Designing a minibinder for a cyanobacterial aspartyl protease

The binder covers a patch of beta strands and loops on an aspartyl protease from Cyanophyceae, where leucines and exposed backbone lie among acidic side chains and a short helix forms one border.

The target sequence, possibly one domain of the protein, is: MIEGYFGENGQLFFEIELVTNDGLNLAVDALFDSGFAGFMAINTQDLDGLEWLYSGEEMLRTAKGESKFQIYLGQVILDGKQYQIPVNVGKGINEILLGSEWLKLLRLVVDFPENILTLG

The starting binder, 82 residues long, is: SVEELLREYGRSESPVEKAYLVALGARGADGDAGRIREVFEAFAERFPDDDAIYYQYLRALEQVIRADEARALAEELYREFN

Predicted starting complex, target first:
């Protein structure tokens, strides 16, 4: 399991690694968003250098209506394990997001009073 | 060059691009822990409040030295600039 940290406004942050197609590990922070019904979402600008394979498009419902997202086949290291996952890519995404699909595989523990945040 | 990577890092607002630039610098160190430290010292000196640099240093070191040693060195770098 990995330990995360709480942001100033109670955000759930975890340090993970993205793996580029040519094998570089990129250490980044990701925001856990249980309202995102996927594995991961990134900004279109973040694709540069990753070289991930395009896999199609998907329409997702947001607070402002439906939005189209490109889907890429991404590579992520979380808790020392490498996962191949579909990644939603769009212009309005200001954080690297981890979504609720991870909860089918991993346990999330959130305990503000005890300052405990874990995923794994 | 490391200086060019530092300039691009300072201009970027993309956390993925920033991580990529650091990873390129670390790859140029050819697996030598001392050279890895020199690269990350340059980043930490220029951007001491960017905590991602210290996590990235830890991960780069873990590829070439023991994990407990890597953690100790990353903490030392953090203390040096914070």
């Amino acid at each position: 399991m990995i330990e995360g940290y709480f942001g100033e406004n109670g955000q759930l942050f975890f340090e993970i690694e993205l793996v580029t197609n040519d094998g570089l590990n990129l250490a980044v922070d990701a925001l856990f968003d249980s309202g995102f019904a996927g594995f991961m979402a990134i900004n279109t600008q973040d694709l540069d250098g990753l070289e991930w394979l395009y896999s199609g498009e998907e329409m997702l419902r947001t607070a402002k209506g439906e939005s189209k997202f490109q889907i890429y086949l991404g590579q992520v290291i979380l808790d020392g394990k490498q996962y191949q996952i579909p990644v939603n890519v769009g212009k309005g995404i200001n954080e690297i997001l981890l979504g609720s699909e991870w909860l089918k595989l991993l346990r999330l523990v959130v305990d503000f009073p005890e300052n405990i945040l874990t995923l794994g | 060059s490391v200086e060019e990577l530092l300039r691009e890092y300072g201009r970027s607002e993309s956390p993925v691009e920033k991580a990529y630039l650091v990873a390129l610098g670390a790859r140029g160190a050819d697996g030598d822990a001392g050279r890895i430290r020199e690269v990350f010292e340059a980043f930490a000196e220029r951007f001491p409040d960017d905590d991602a640099i210290y996590y990235q240093y830890l991960r780069a070191l873990e590829q070439v030295i023991r994990a407990d040693e890597a953690r100790a060195l990353a903490e030392e770098l953090y203390r040096e600039f914070n």

All structures and outcomes here are computed, with effects on binding inferred from models of the complex and not from experiments.

In the starting model, the binder's second helix lays Val16, Ala19, Tyr20, Ala23, Leu24 and Arg27 across target Leu18, Leu24, Leu26 and Leu50. At either end, binder Ser14 hydrogen-bonds to target Asp46 and binder Arg27 pairs with target Asp22. From the fourth helix, Tyr55, Gln56 and Arg59 meet target Glu15, Ala27 and Glu17. Each design is made from, and compared with, the best so far, called the parent sequence.

What does leucine in place of Ala23 do? Predicted affinity is lower. The alanine rests against target Leu24, whereas the mutant cannot be placed reliably on the target. There is probably room here for a methyl group and little more.

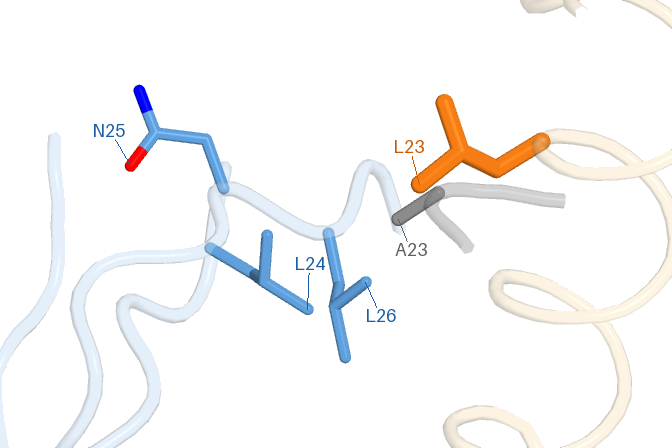
Leucine in place of Ala23 is shown near target Leu24, Asn25 and Leu26, with the old side chain gray, the new one orange and the target blue. These views use one predicted model apiece and draw its polar contacts as dashes; only those that persist from model to model count as bonds in the text.

How does the binder fare with arginine in place of Tyr20? It is predicted to bind better, and this becomes the parent sequence. Tyrosine covers target Leu24 and Leu26, while arginine keeps only Leu26. Binder Val16 also loses target Leu18, and binder Arg27 its salt bridge to target Asp22, so the contacts do not explain the gain. A positive charge may simply suit this acidic surface.

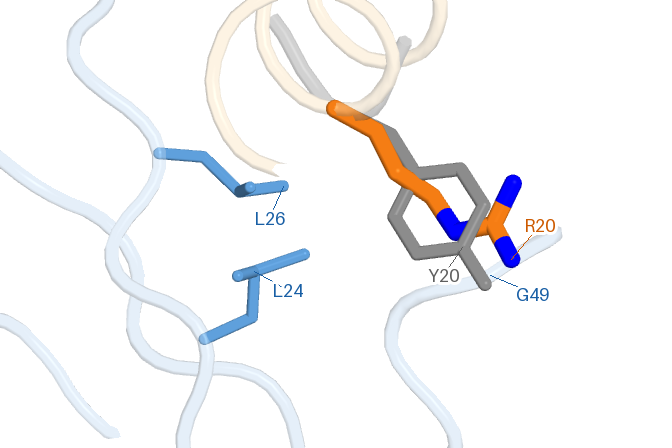
Arginine in place of Tyr20 appears with target Leu24, Leu26 and Gly49.

What follows from methionine in place of Val16, phenylalanine in place of Arg27 and leucine in place of Arg59? Together they are expected to reduce affinity greatly. In the parent, Val16 sits against target Asp46 and Leu50, Arg27 leans on target Leu24, and Arg59 grazes target Glu17 and Ala27. The mutant has no dependable bound arrangement, and no single mutation can be blamed.

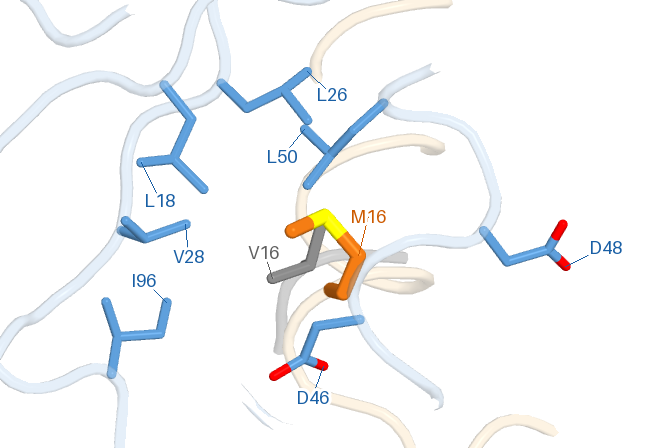
Methionine in place of Val16 is overlaid on the parent pose near target Leu18, Asp46 and Leu50.

What happens with arginine in place of Tyr55? The mutation is predicted to be neutral and is not kept. Tyrosine lies against target Glu15 and Ala27 and hydrogen-bonds to the Glu15 backbone; arginine instead forms salt bridges with target Glu15 and Asp29. Even with contacts gained elsewhere, including the bridge from binder Arg27 to target Asp22, the trade appears even.

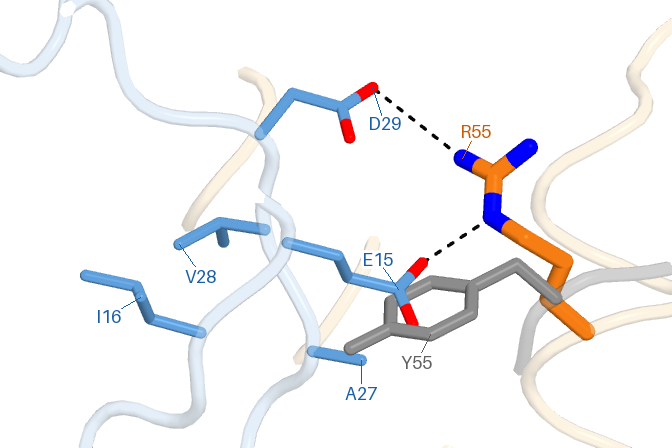
Arginine in place of Tyr55 is drawn with target Glu15, Ala27 and Asp29.

And lysine in place of Tyr55? Predicted affinity is about the same, so the parent sequence stands. Lysine gives up the ring's packing and hydrogen bond and only brushes target Glu15 and Asp29. Either the tyrosine contributes little, or loose charge attraction compensates.

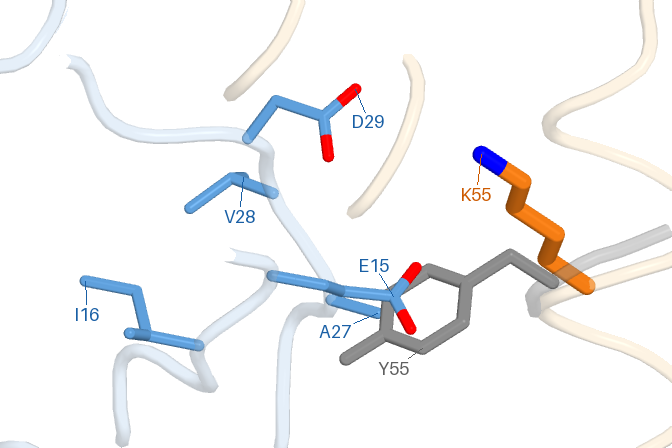
Lysine in place of Tyr55 is drawn with target Glu15, Ala27 and Asp29.

What is the effect of proline in place of Tyr9, in the first helix? It is computed to be strongly unfavorable. Tyr9 has no lasting contact with the target, yet the modelled binding mode becomes uncertain. Proline lacks the amide hydrogen a helix needs, so it may disturb the fold that supports the interface.

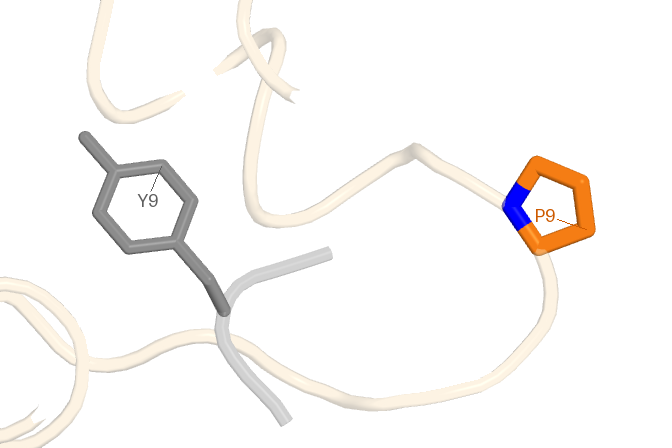
Proline in place of Tyr9 is overlaid on the parent pose, with no target residue close enough to draw.

How do tyrosine in place of Ser14, glutamate in place of Arg20 and aspartate in place of Ala23 act together? Predicted affinity is far lower. The parent residues contact target Asp46, Leu26 and Leu24, respectively, and no convincing complex emerges for the mutant. Carboxylates facing leucines on an acidic surface are plausible culprits, but so is replacing the small, hydrogen-bonded serine.

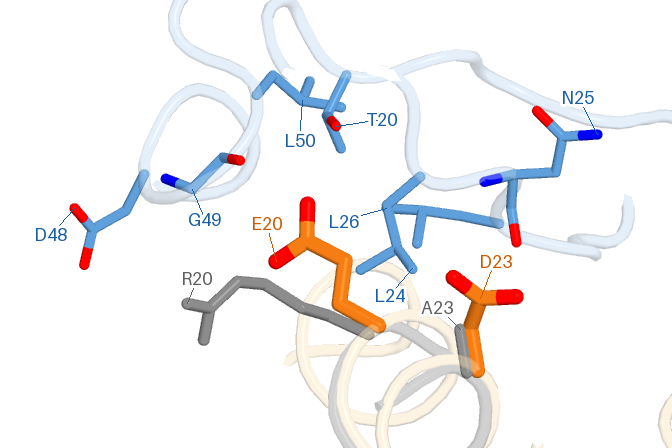
Glutamate in place of Arg20 and aspartate in place of Ala23 are overlaid on the parent pose near target Leu24, Leu26 and Asp48.

What about lysine in place of Arg20, proline in place of binder Leu24 and tryptophan in place of Tyr55? This design is predicted to bind much worse. Lysine keeps target Leu26, adds Leu24 and hydrogen-bonds to the Gly49 backbone. Tryptophan loses the hydrogen bond to target Glu15 but spreads onto Val28 and Asp29. Proline, however, gives up the contact with target Leu24 and may distort the second helix, making it the likeliest cause, though it is not tested alone.

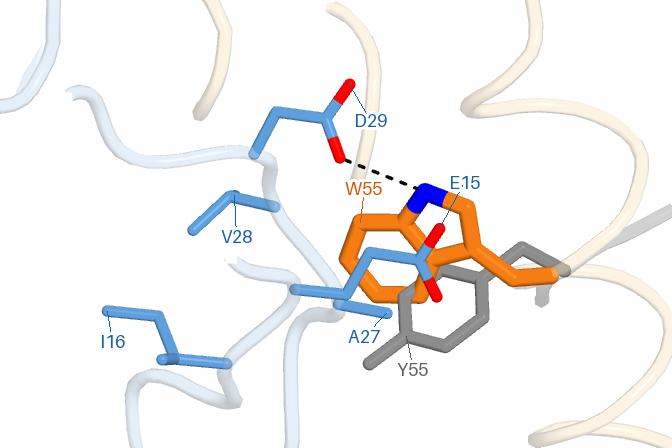
Tryptophan in place of Tyr55 appears with target Glu15, Ala27, Val28 and Asp29.

What does alanine in place of Arg20 do? It is predicted to be highly deleterious. Arginine lies along target Leu26, and with alanine the binder finds no well-defined position. Since tyrosine also supports a complex, this site probably needs a side chain long enough to cover that leucine.

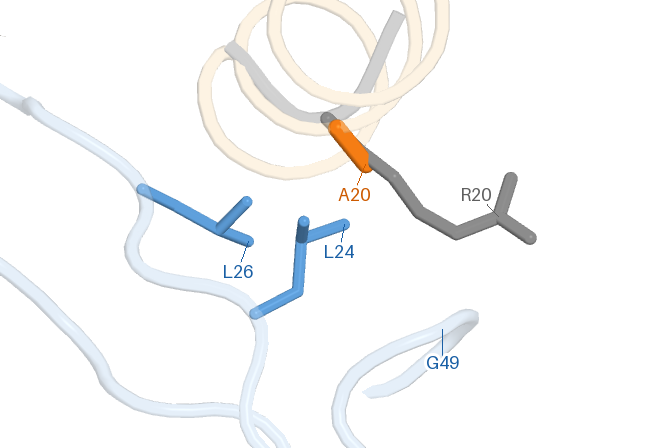
Alanine in place of Arg20 is shown with target Leu24, Leu26 and Gly49.

How does tryptophan in place of Tyr55 behave alone? It is expected to leave affinity essentially unchanged and is not adopted. The larger ring touches target Glu15 but loses Ala27 and the backbone hydrogen bond. This tolerance suggests that tryptophan is not what undermines the earlier triple mutant.

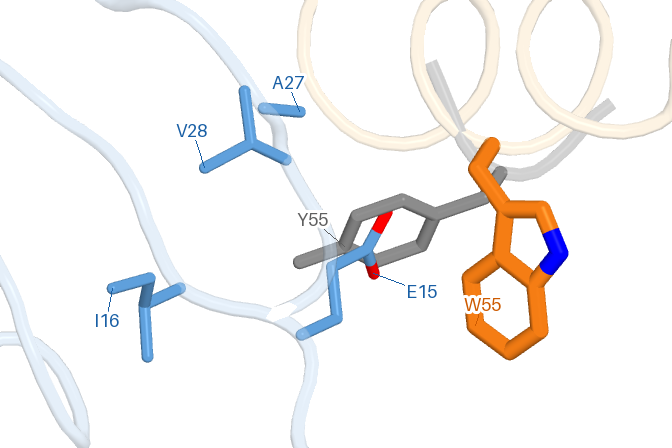
Tryptophan in place of Tyr55 is shown with target Glu15, Ala27 and Val28.

What comes of glutamate in place of Arg27? The mutation is expected to reduce affinity. Arginine rests on target Leu24, which glutamate scarcely reaches, and nearby target Asp22 may repel the new charge. Binder Arg20 picks up a salt bridge to that aspartate and contacts with target Leu24 and Gly49, apparently without making up the loss.

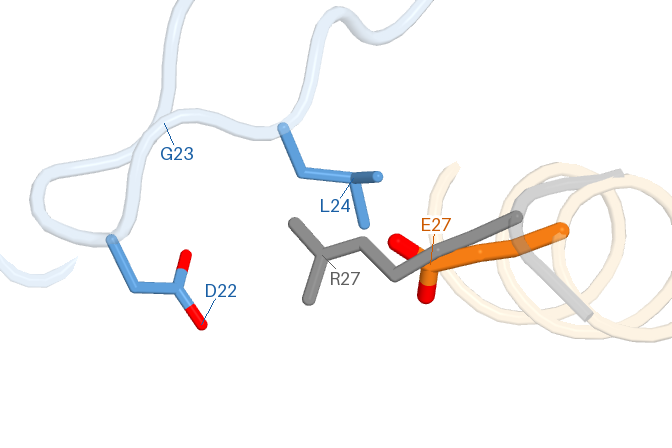
Glutamate in place of Arg27 appears with target Asp22, Gly23 and Leu24.

How does isoleucine in place of Val16 compare? It is predicted to be neutral, and valine stays. Isoleucine retains target Asp46 and Leu50 and also reaches Leu18 and Ile96. The site seems to accept an extra carbon, but added contact need not mean higher predicted affinity.

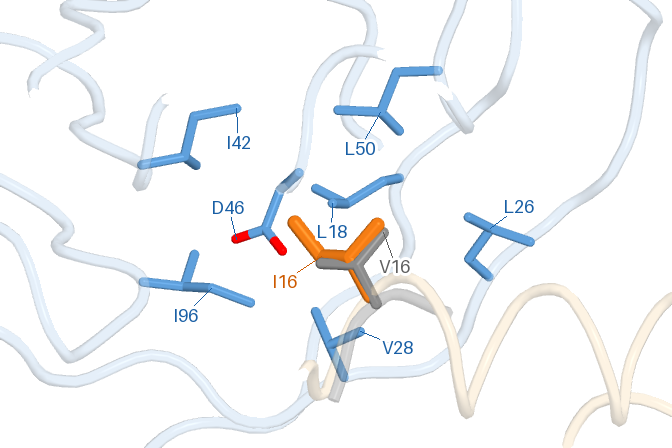
Isoleucine in place of Val16 is drawn among target Leu18, Asp46, Leu50 and Ile96.

What results from leucine in place of Ile36, arginine in place of Tyr55 and leucine in place of Arg59? Predicted affinity is higher, and all three enter the parent sequence. Position 36, in the third helix, has no persistent target contact before or after. Arg55 trades tyrosine's hydrogen bond and Ala27 contact for a salt bridge with target Asp29, while staying against Glu15. Where Arg59 only skims the strands, Leu59 settles onto target Glu17, Asn25, Leu26 and Ala27. Elsewhere, binder Val16 regains target Leu18, although binder Glu17 approaches the like-charged target Asp48. Because Arg55 alone is neutral, closer packing by Leu59 is an attractive explanation, but no design isolates it.

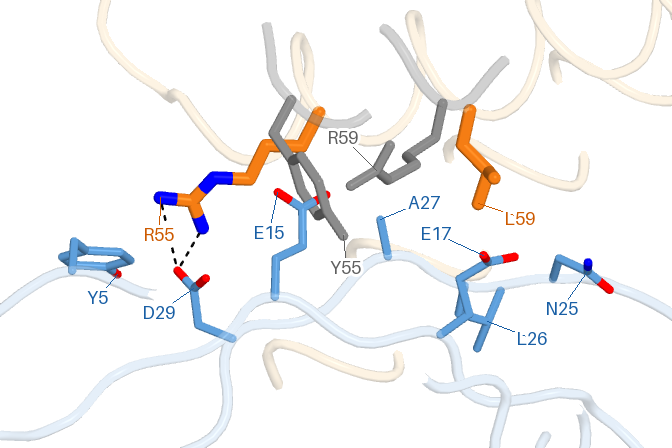
Arginine in place of Tyr55 and leucine in place of Arg59 are shown with target Glu15, Glu17, Asn25, Ala27 and Asp29.

What is the effect of serine in place of Ala19? It is computed to be favorable and is carried forward. Serine preserves alanine's contact with target Leu26 and adds a hydrogen bond to the backbone of target Ala27. Its hydroxyl probably satisfies an exposed polar group on the strand while adding little bulk.

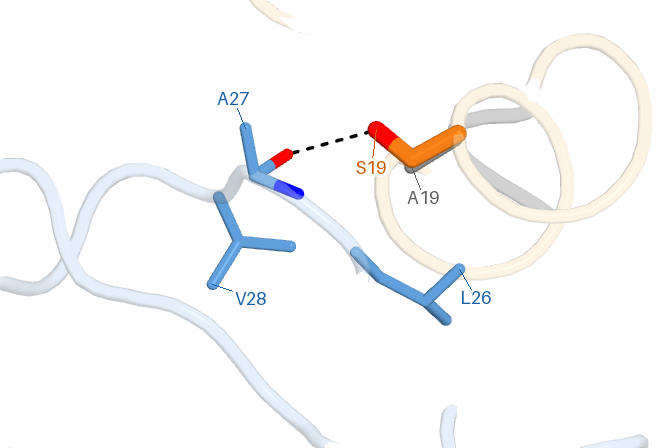
Serine in place of Ala19 appears with target Leu26, Ala27 and Val28.

How does a design fare with tyrosine in place of Val16, glutamate in place of Ala23 and arginine in place of Leu59? It is predicted to bind far worse. In the parent, Val16 nestles among target Leu18, Asp46 and Leu50, Ala23 meets target Leu24, and Leu59 covers target Glu17, Asn25 and Ala27. The mutant's placement is unreliable. Crowding or charge at these closely packed positions could be responsible, and their effects cannot be separated.

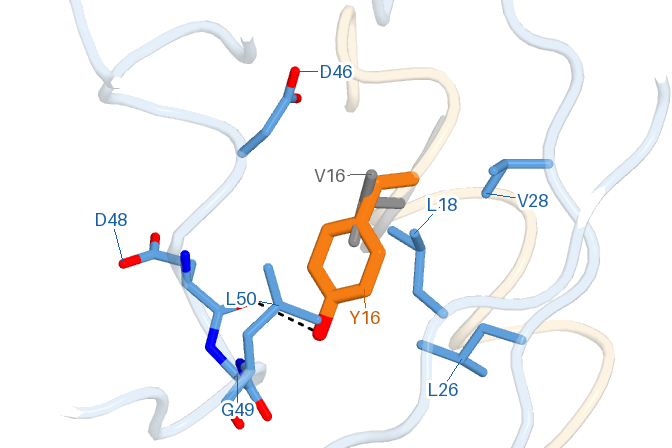
Tyrosine in place of Val16 is drawn with target Leu18, Asp46 and Leu50.

What happens with tryptophan in place of Val16, phenylalanine in place of Arg27 and valine in place of Gln56? The combination is expected to reduce affinity sharply. No trustworthy complex is obtained, so only the parent offers clues. Tryptophan may overfill valine's site, phenylalanine cannot reproduce Arg27's salt bridge and hydrogen bond to target Asp22, and valine cannot make Gln56's hydrogen bonds to the target backbone. Any of these could contribute.

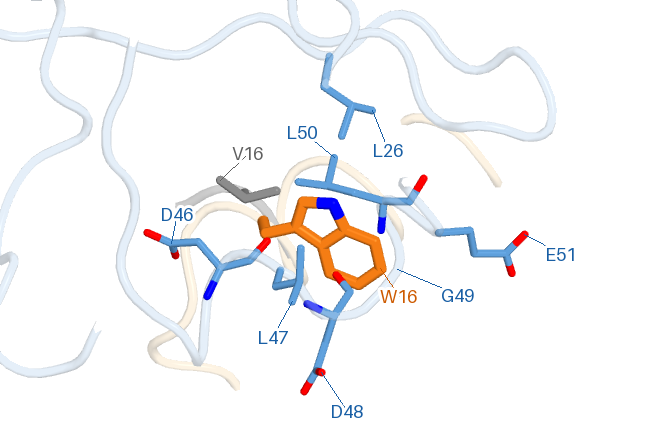
Tryptophan in place of Val16 is overlaid on the parent pose near target Leu26, Asp46 and Leu50.

What does histidine in place of Gln56 do? Predicted affinity is much lower. Glutamine hydrogen-bonds to the backbone of target Asn25 and Ala27 while lying against Leu26. Histidine bonds to and touches only Ala27. Its rigid ring probably cannot span the strand as the flexible amide does.

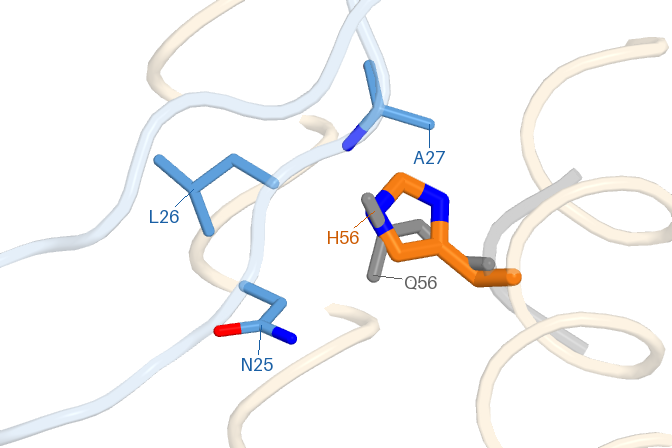
Histidine in place of Gln56 is shown with target Asn25, Leu26 and Ala27.

The best design overall carries serine in place of Ala19, arginine in place of Tyr20, leucine in place of Ile36, arginine in place of Tyr55 and leucine in place of Arg59. It is predicted to bind far better than the starting binder, and its interface is modelled with confidence.

Its sequence is: SVEELLREYGRSESPVEKSRLVALGARGADGDAGRLREVFEAFAERFPDDDAIYRQYLLALEQVIRADEARALAEELYREFN

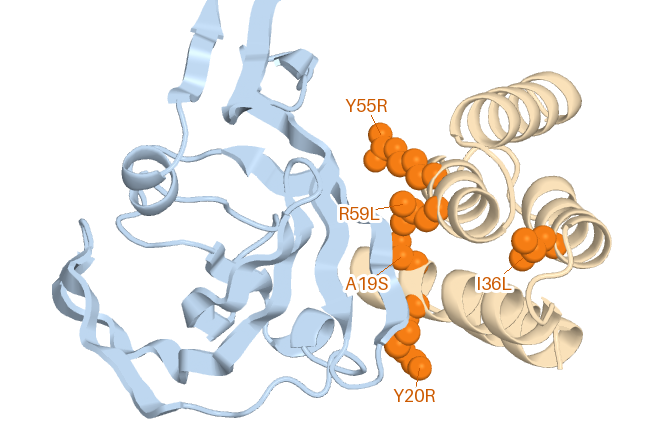
The whole final complex shows the target in pale blue and the binder in pale orange, with side chains that differ from the start as orange spheres.

The predictions favor a binder that covers the target's leucines, hydrogen-bonds to its exposed strand and offers positive charge to the surrounding acids. On the second helix, that means valine or isoleucine at 16, a small alanine at 23, and the long arginine side chain at 20 and 27, with binder Leu24 retained against target Leu24. Ser19 and Gln56 supply the bonds to the strand's backbone. Position 55 accepts aromatic or basic residues, and leucine at 59 is favored in combination with Arg55 and Leu36.

The predictions argue against shortening residue 20, enlarging residue 23, reversing the charge at 27 or exchanging Gln56 for histidine, and against proline within the helices. Bulky residues at 16 and acidic ones at 20 or 23 also look unfavorable, although that evidence comes only from designs with several mutations.